Student: One residue stands out in the patch we are studying on ribonuclease VapC, a bacterial protein: a single lysine among many leucines. Here are the two chains.

Target, ribonuclease VapC: MSASLDANVVLRLLLNDVPKQHDAAVALLQAGGTFVVSDIALVETVFVLGRAYGLTREQQREAIHGLVILPQIVANASLFDRALALYVKHPKLSFEDCYLVTSADMTANQPLYTFDRKLASQTDAHLLVTA

Starting nanobody, the first template: QVQLVESGGGLVQAGGSLRLSCAASGFTLSDYHNHWYRQAPGKEREWVAAIYSWGGYIHYADSVKGRFTISRDNAKNTVYLQMNSLKPEDTAVYYCNVSGVSARVGLSNYWGQGTQVTVSA

Structure prediction before any mutation:
């Protein structure tokens, strides 16, 4: 069967710090089928891992990579691999911005325009200048 | 064969210390998330601490933070739980658990047999 997971289910699966919820998530995946984790759910997961749990950027990258390459998980693995690599390389950039610039490139909708000077100077994003 | 063997439990007075060990055979501990759980009589299993495969990230339950320390010796393929400032409410059977969610280890979940910790008032 095919279904979707929200960010909280993903977090319980990854962290195993809430035993009942972790056990339920594992049982769901072991029952067979495939599970979509949307881009929004993954972006939220990255944010929570950093903000609430204090994972470093490299630790966030490792956690997400391990999840998205599981055979039961359907997600934009190559997009997230690239966005997370950029995120690790540029400590001043948010993951959301790294996602946006990466997505623009991978969907052939570059450049991403921004008012953020750091994003424009550190990536292929273009600063939208004002008079 | 995959095995997890806990040791180091016992009887100790409140305020005392114990060090639990979980020795693994048949696999490499650092490829997995390594957890300690505990279960007191008549209560549900409670998560205590973890050291994750993600660069050795460490996380503690609020009830033990500052008192317990999880560590791993990769050369001995053993995870430890150093328990200081023990309280009667820490009395439980402590279980070592190894789990993984990754392509390398898939969905996996292995339990040790448990070791009793009793903290007297």
């Amino acid at each position: 069967m095919s279904a979707s997971l929200d960010a909280n289910v993903v977090l319980r699966l990854l962290l195993n710090d809430v035993p009942k919820q972790h056990d339920a998530a594992v049982a769901l995946l072991q029952a067979g089928g495939t599970f979509v984790v949307s881009d929004i759910a993954l972006v939220e997961t990255v944010f929570v891992l950093g903000r609430a749990y204090g994972l470093t950027r490299e630790q966030q990258r490792e956690a997400i990579h391990g999840l998205v390459i599981l055979p039961q998980i359907v997600a934009n693995a190559s997009l997230f691999d690239r966005a997370l690599a950029l995120y690790v390389k540029h400590p001043k950039l948010s993951f959301e911005d790294c996602y946006l610039v990466t997505s623009a490139d991978m969907t052939a909708n570059q450049p991403l325009y921004t008012f953020d000077r750091k994003l424009a100077s550190q990536t292929d994003a273009h600063l939208l200048v004002t008079a | 064969q995959v095995q997890l063997v806990e040791s180091g439990g016992g009887l100790v007075q409140a305020g005392g210390s114990l060090r639990l060990s979980c020795a693994a055979s048949g696999f490499t501990l650092s490829d997995y998330h390594n957890h300690w759980y505990r279960q007191a009589p008549g209560k549900e299993r409670e998560w205590v601490a973890a050291i994750y495969s993600w660069g050795g990230y460490i996380h503690y339950a609020d009830s033990v933070k500052g008192r317990f320390t999880i560590s791993r010796d990769n050369a001995k393929n053993t995870v430890y739980l150093q328990m200081n400032s023990l309280k009667p409410e820490d009395t439980a059977v402590y279980y070592c658990n190894v789990s993984g969610v990754s392509a390398r280890v898939g969905l996996s979940n292995y339990w040790g047999q448990g070791t009793q910790v009793t903290v007297s008032a």

What already holds them together?

Tutor: That lysine is the target's Lys20, and the nanobody's framework Glu44 forms a salt bridge with it. Most other contacts come from the binder's CDR2, where Trp54 and Tyr57 lie against target helices and loops, while CDR3 reaches a greasy area around the target's Leu13, Leu29 and Leu70. Numbers simply count along each chain, not by an antibody scheme. Nobody has made or tested any of these binders: structures and effects on binding alike are computed predictions.

Student: Start in CDR3, then. What does p.Leu107Arg do?

Tutor: Leu107 packs against the target's Leu29. With arginine there, the variant ranks far worse, so the template stays as it is. The model finds no dependable placement for Arg107. A likely reason is that a charged side chain is poorly suited to a spot where leucine meets leucine.

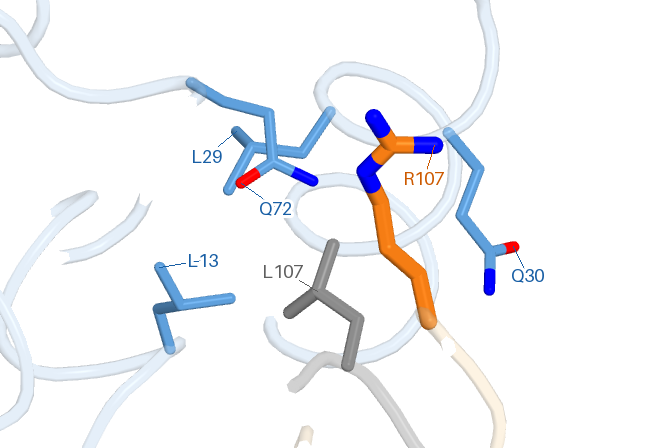
Close-up of p.Leu107Arg laid onto the earlier design's pose, near target Leu13, Leu29, Gln30 and Gln72; the old side chain is gray, the new one orange and the target's residues blue. Throughout, dashed lines are the polar contacts of just the one model drawn; only those that persist from model to model count as bonds in the text.

Student: And p.Val101Phe, also in CDR3?

Tutor: Val101 sits on the target's Leu13, Leu67 and Leu70. The modelled interface improves with this mutation, and the variant becomes the new template. Phe101 packs on Leu13, Leu14 and Leu70. Probably the larger, still greasy side chain offers more surface to these leucines.

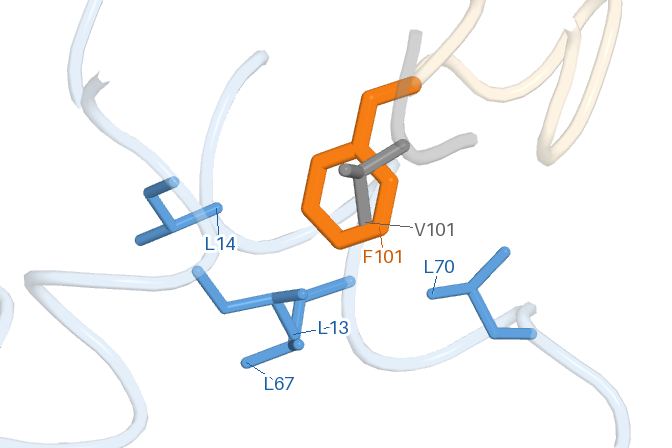
Close-up of p.Val101Phe with target Leu13, Leu14, Leu67 and Leu70.

Student: Next come two CDR2 changes together, p.Trp54Gln + p.Tyr57Asp.

Tutor: Trp54 covers the target's Leu14, Leu15, Leu55, Gln59, Glu62 and Ala63. Tyr57 packs on Tyr53, Leu55 and Gln59, and its side chain hydrogen-bonds to the backbone of the target's Tyr53. The double variant ranks far worse and is dropped. Neither new residue settles into a reliable position. Replacing two broad aromatic side chains with smaller polar ones plausibly strips away much of the packing, but the pair can't tell us which loss matters more.

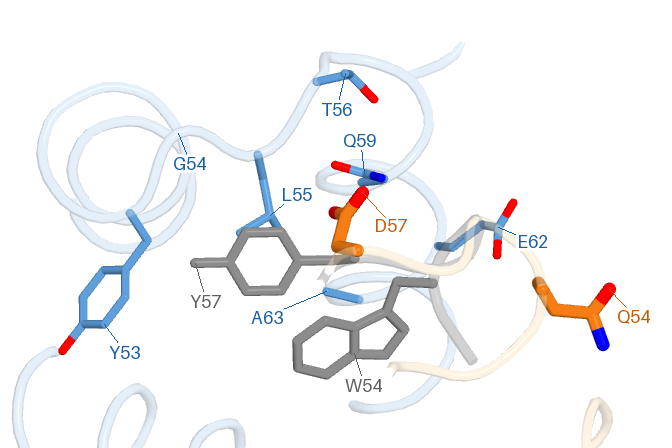
Close-up of p.Trp54Gln + p.Tyr57Asp laid onto the earlier design's pose, near target Tyr53, Gly54, Leu55, Thr56, Gln59, Glu62 and Ala63.

Student: Can p.Tyr57Phe separate the ring from its hydroxyl?

Tutor: It comes close, since that hydroxyl is all that Tyr57 loses. This variant ranks worse, and the template is kept. Phe57 still packs on the target's Tyr53, Leu55 and Gln59, and adds Gly54, but the hydrogen bond to Tyr53's backbone is gone. That missing bond is the likeliest cost.

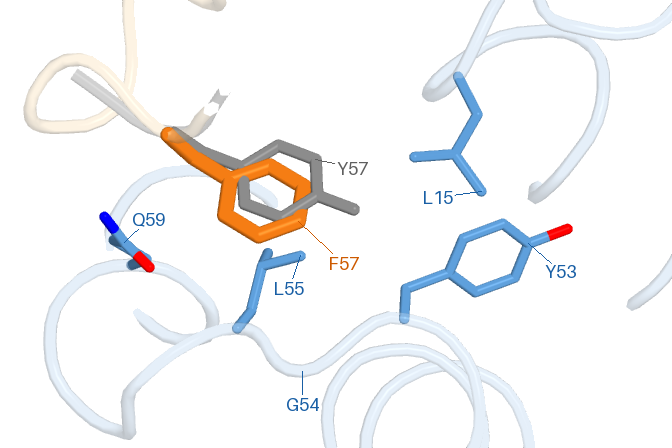
Close-up of p.Tyr57Phe with target Leu15, Tyr53, Gly54, Leu55 and Gln59.

Student: Now a pair across two loops: p.His59Leu in CDR2 + p.Ser99Glu in CDR3.

Tutor: His59 packs on the target's Asp17 and Tyr53, while Ser99 has no lasting contact. Together the mutations rank better, and this variant takes over as the template. Leu59 keeps both of its predecessor's neighbours, and Glu99 gains a hydrogen bond to the target's His22. An acidic group beside a histidine is a sensible match, though the two changes share the credit.

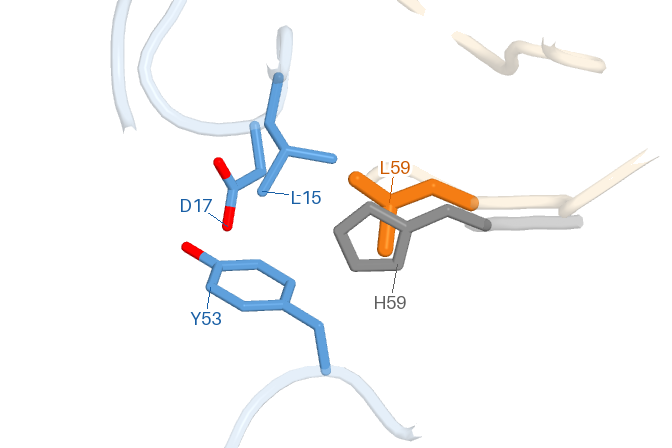
Close-up of p.His59Leu with target Leu15, Asp17 and Tyr53.

Student: What about p.Tyr52Arg, in CDR2?

Tutor: In the template, Tyr52 packs on the target's Leu15 and hydrogen-bonds to both the side chain and the backbone of Asn16. The modelled interface deteriorates severely with arginine, so the mutation isn't kept. Arg52 reaches only the backbone of Leu14, through a hydrogen bond. Losing an aromatic ring that also carries a hydroxyl probably explains much of the drop.

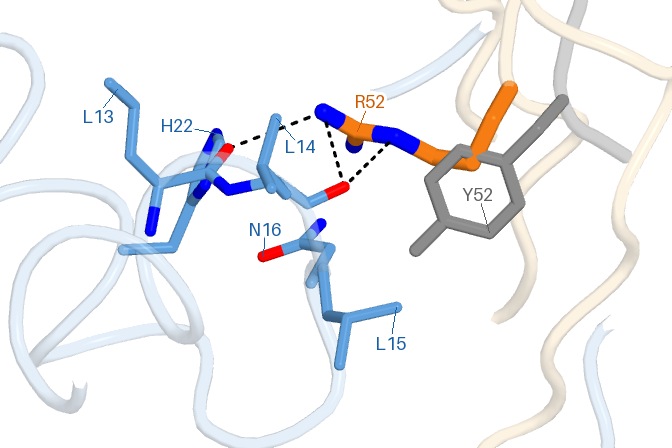
Close-up of p.Tyr52Arg with target Leu13, Leu14, Leu15, Asn16 and His22.

Student: CDR3 has a glycine at 106. Does p.Gly106Val matter?

Tutor: Gly106 only grazes the target's Leu70. The variant ranks level with the template, which stays. Val106 brushes Gln30 instead, so one faint contact replaces another, and that may be why little changes.

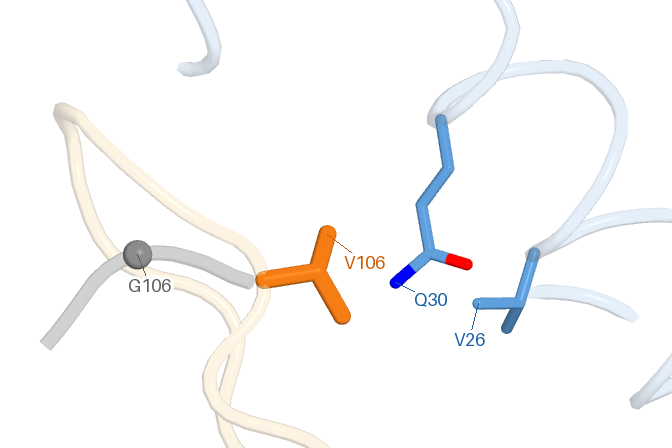
Close-up of p.Gly106Val, with the old binder laid onto the new pose, near target Val26 and Gln30.

Student: And a polar pair in the same loop, p.Ser102Asp + p.Gly106Ser?

Tutor: Ser102 lightly touches the target's Gly66, Ile69 and Leu70, and Gly106 again just reaches Leu70. The result is a tie, and the template remains. Asp102 keeps a slight touch on Leu70, while Ser106 has no stable contact. Both positions seem to contribute little, although a joint test could hide opposing effects.

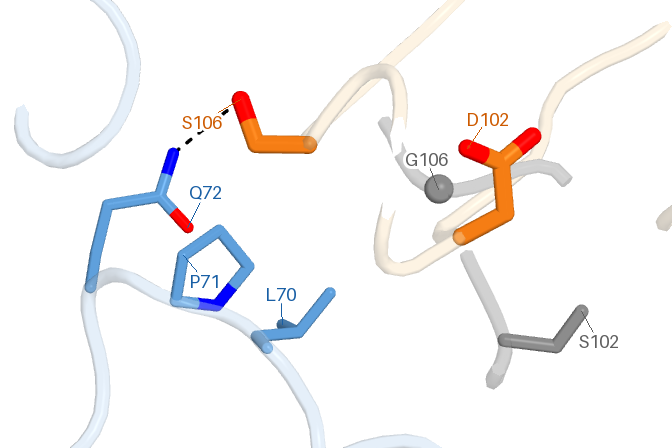
Close-up of p.Ser102Asp + p.Gly106Ser, with the old binder laid onto the new pose, near target Leu70, Pro71 and Gln72.

Student: Back to the tryptophan, with p.Trp54Ile + p.Gly55Asn.

Tutor: Trp54 still spans the target's Leu14, Leu15, Leu55, Gln59, Glu62 and Ala63, and the backbone of Gly55 hydrogen-bonds to Glu62. This variant ranks far worse, leaving the template unchanged. No trustworthy placement emerges for either new residue. Isoleucine is greasy but much smaller than tryptophan, which may leave that broad surface poorly covered. The asparagine could share the blame.

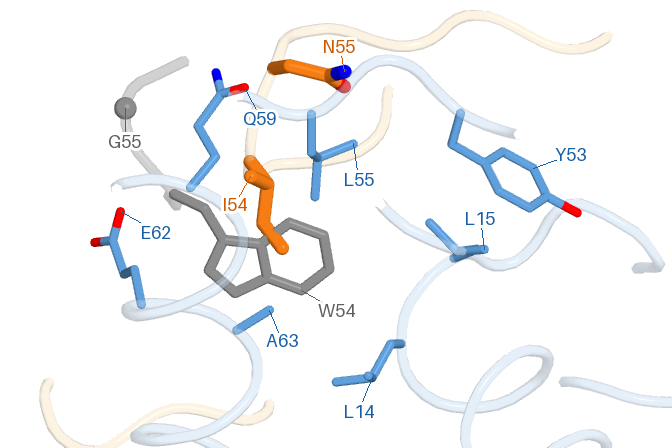
Close-up of p.Trp54Ile + p.Gly55Asn with target Leu14, Leu15, Tyr53, Leu55, Gln59, Glu62 and Ala63.

Student: Then p.Tyr57Ile + p.Phe101Val, which restores the original valine at 101?

Tutor: Tyr57 has the packing and backbone hydrogen bond described earlier, and Phe101 packs on the target's Leu13, Leu14, Leu67 and Leu70. The modelled interface gets far worse, and the template holds. Neither replacement is placed with confidence. Both are smaller and lack an aromatic ring, so lost packing is a fair guess, but the damage can't be divided between them.

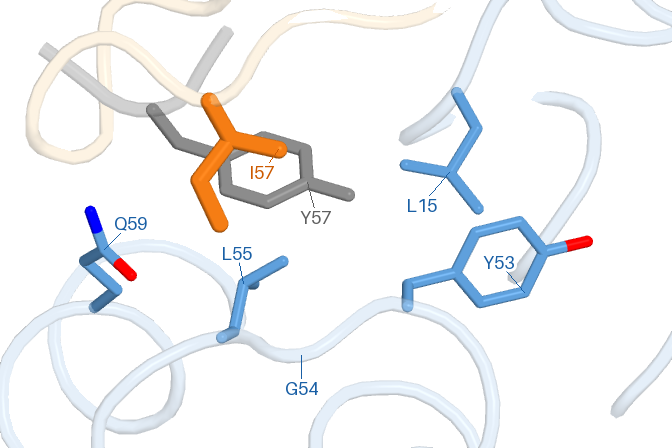
Close-up of p.Tyr57Ile with target Leu15, Tyr53, Gly54, Leu55 and Gln59.

Student: Would a bigger greasy residue at 106 do something, as in p.Gly106Ile?

Tutor: The glycine there has only its faint touch on Leu70. The variant ranks about the same, so the template stands. Yet Ile106 does pack on the target's Leu29, Gln30 and Gln72. The contacts don't explain why this brings no gain, and they are a reminder that more contact needn't mean a better rank.

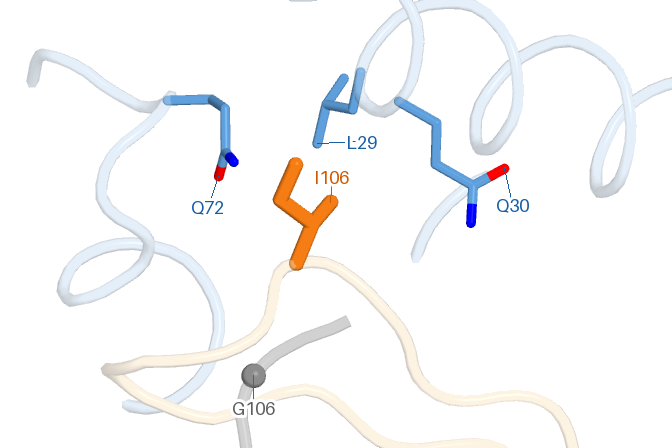
Close-up of p.Gly106Ile, with the old binder laid onto the new pose, near target Leu29, Gln30 and Gln72.

Student: How about p.Leu59Phe, in CDR2?

Tutor: Leu59 packs on the target's Asp17 and Tyr53. With phenylalanine the variant ranks worse and isn't carried forward. Phe59 packs on the same two residues, and new polar contacts even appear elsewhere, so the contact picture doesn't account for the decline. The larger ring may simply fit less well.

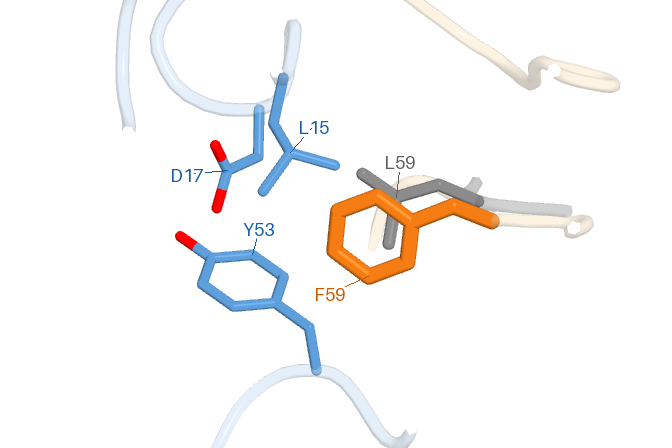
Close-up of p.Leu59Phe with target Leu15, Asp17 and Tyr53.

Student: Position 52 again, this time p.Tyr52His.

Tutor: Tyr52's role is unchanged: packing on Leu15 and two hydrogen bonds to Asn16 of the target. Histidine ranks far worse, and the template keeps its tyrosine. His52 merely skims Leu14 and Leu15, with no hydrogen bond to Asn16. As with arginine, the tyrosine's combined packing and bonding appears hard to replace.

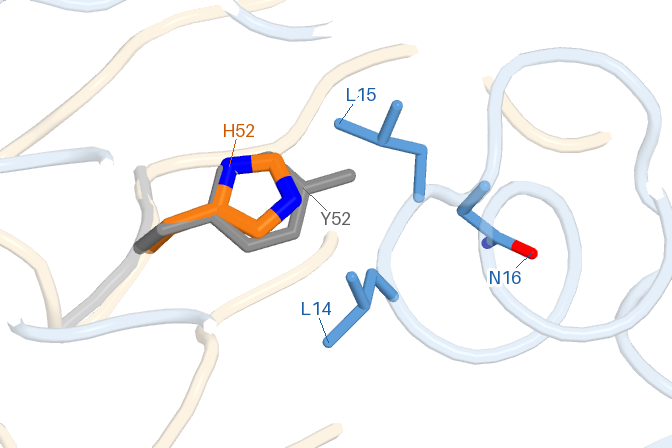
Close-up of p.Tyr52His with target Leu14, Leu15 and Asn16.

Student: Does 101 need its ring? Try p.Phe101Leu.

Tutor: Phe101 rests on the target's Leu13, Leu14, Leu67 and Leu70. Leucine comes out roughly even, so the template doesn't change. Leu101 packs only on Leu13, while Glu99 now also packs on His22 and the binder's Arg45 forms a salt bridge with the target's Asp23. Those gains may offset the lost packing.

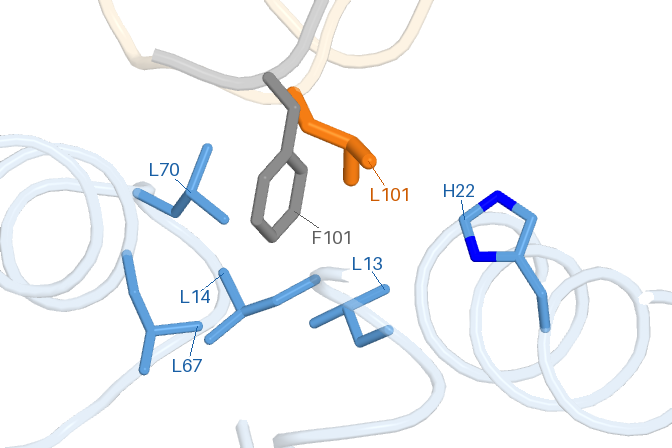
Close-up of p.Phe101Leu with target Leu13, Leu14, His22, Leu67 and Leu70.

Student: And the small step p.Ser102Thr?

Tutor: Ser102 makes only light touches on the target's Gly66, Ile69 and Leu70. There is no real difference in rank, and the template stays. Thr102 just reaches Leu70. A small change at a weakly engaged position would be expected to do little.

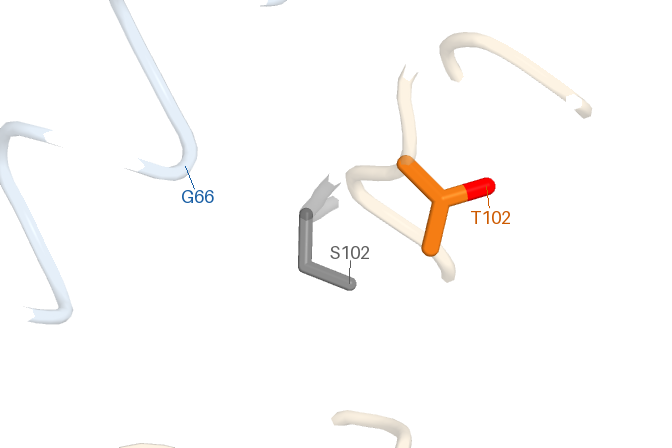
Close-up of p.Ser102Thr with target Gly66.

Student: If size helps at 57, what about p.Tyr57Trp?

Tutor: Tyr57 still packs on the target's Tyr53, Leu55 and Gln59 and bonds to Tyr53's backbone. The tryptophan variant ranks worse and is set aside. Trp57 packs on those three residues plus Leu15, but the hydrogen bond is missing. As with phenylalanine, extra packing apparently doesn't repay that loss.

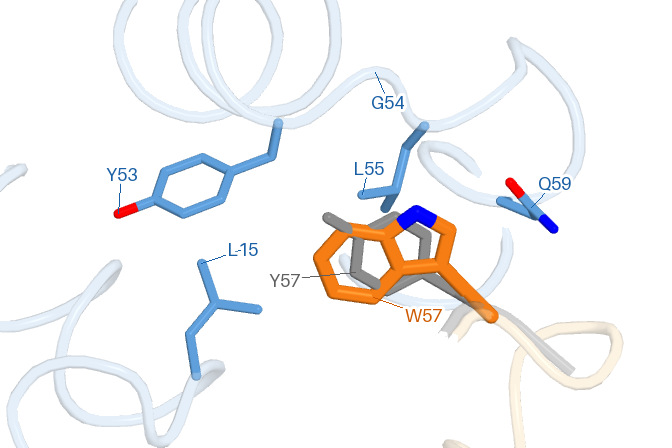
Close-up of p.Tyr57Trp with target Leu15, Tyr53, Gly54, Leu55 and Gln59.

Student: Finally for CDR2, p.Ser53Tyr?

Tutor: The binder's Ser53 barely meets the target's Glu62. The modelled interface improves, and this variant becomes the template. The new Tyr53 has only light contact with Glu62 and Gly66 of the target. Its larger aromatic side chain may help cover the helix there, but such modest contacts explain the gain only partly.

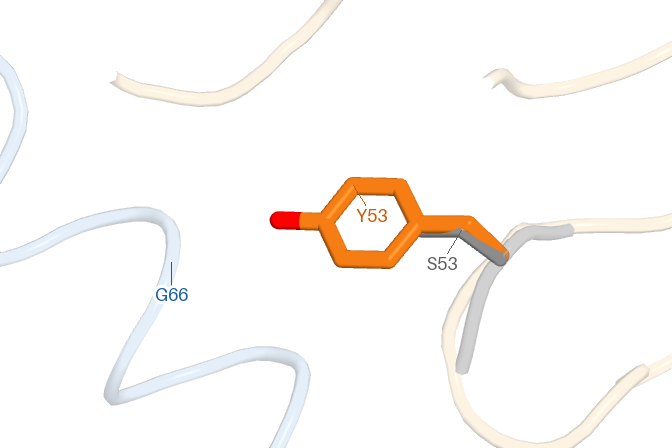
Close-up of p.Ser53Tyr with target Gly66.

Student: So which design finishes on top?

Tutor: That last one, carrying p.Ser53Tyr + p.His59Leu + p.Ser99Glu + p.Val101Phe relative to the start. It ranks far better than the starting nanobody, and its predicted interface is confident.

Best-ranked design: QVQLVESGGGLVQAGGSLRLSCAASGFTLSDYHNHWYRQAPGKEREWVAAIYYWGGYILYADSVKGRFTISRDNAKNTVYLQMNSLKPEDTAVYYCNVEGFSARVGLSNYWGQGTQVTVSA

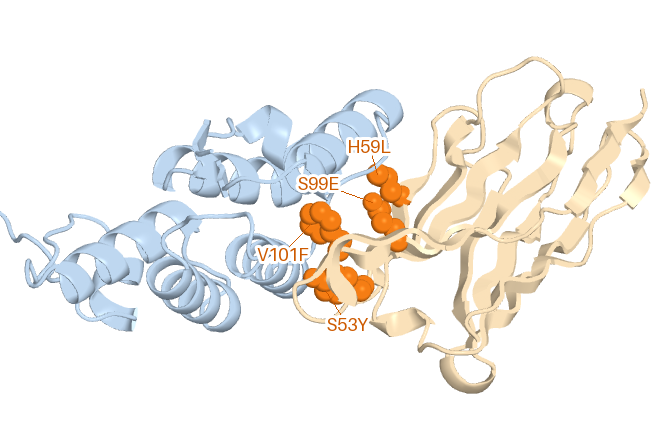
The whole final complex, with the target pale blue, the binder pale orange and the side chains that differ from the start shown as orange spheres.

Student: What does this target want from a binder?

Tutor: The predictions favor tyrosine at binder positions 52 and 57, where packing comes with hydrogen bonds to the target's Asn16 and to the backbone of its Tyr53. Avoid arginine or histidine at 52; at 57, even phenylalanine and tryptophan fall short. Keep the broad tryptophan at 54 over the target's Leu14, Leu15 and Ala63, though its replacements were only tried in pairs. Tyrosine is favored over serine at 53, and leucine over phenylalanine at 59.

In CDR3, position 101 wants a greasy side chain against Leu13: phenylalanine outranks valine in the starting design, and leucine later matches it. Position 107 suits leucine beside the target's Leu29, not arginine. Glutamate at 99 looks useful near His22, but it arrived together with Leu59, so its own share is unknown. Positions 102 and 106 tolerate the changes tried and offer little leverage. As for that lone lysine, Glu44 still pairs with it in the final design; keeping the acid is sensible, though no variant tests it.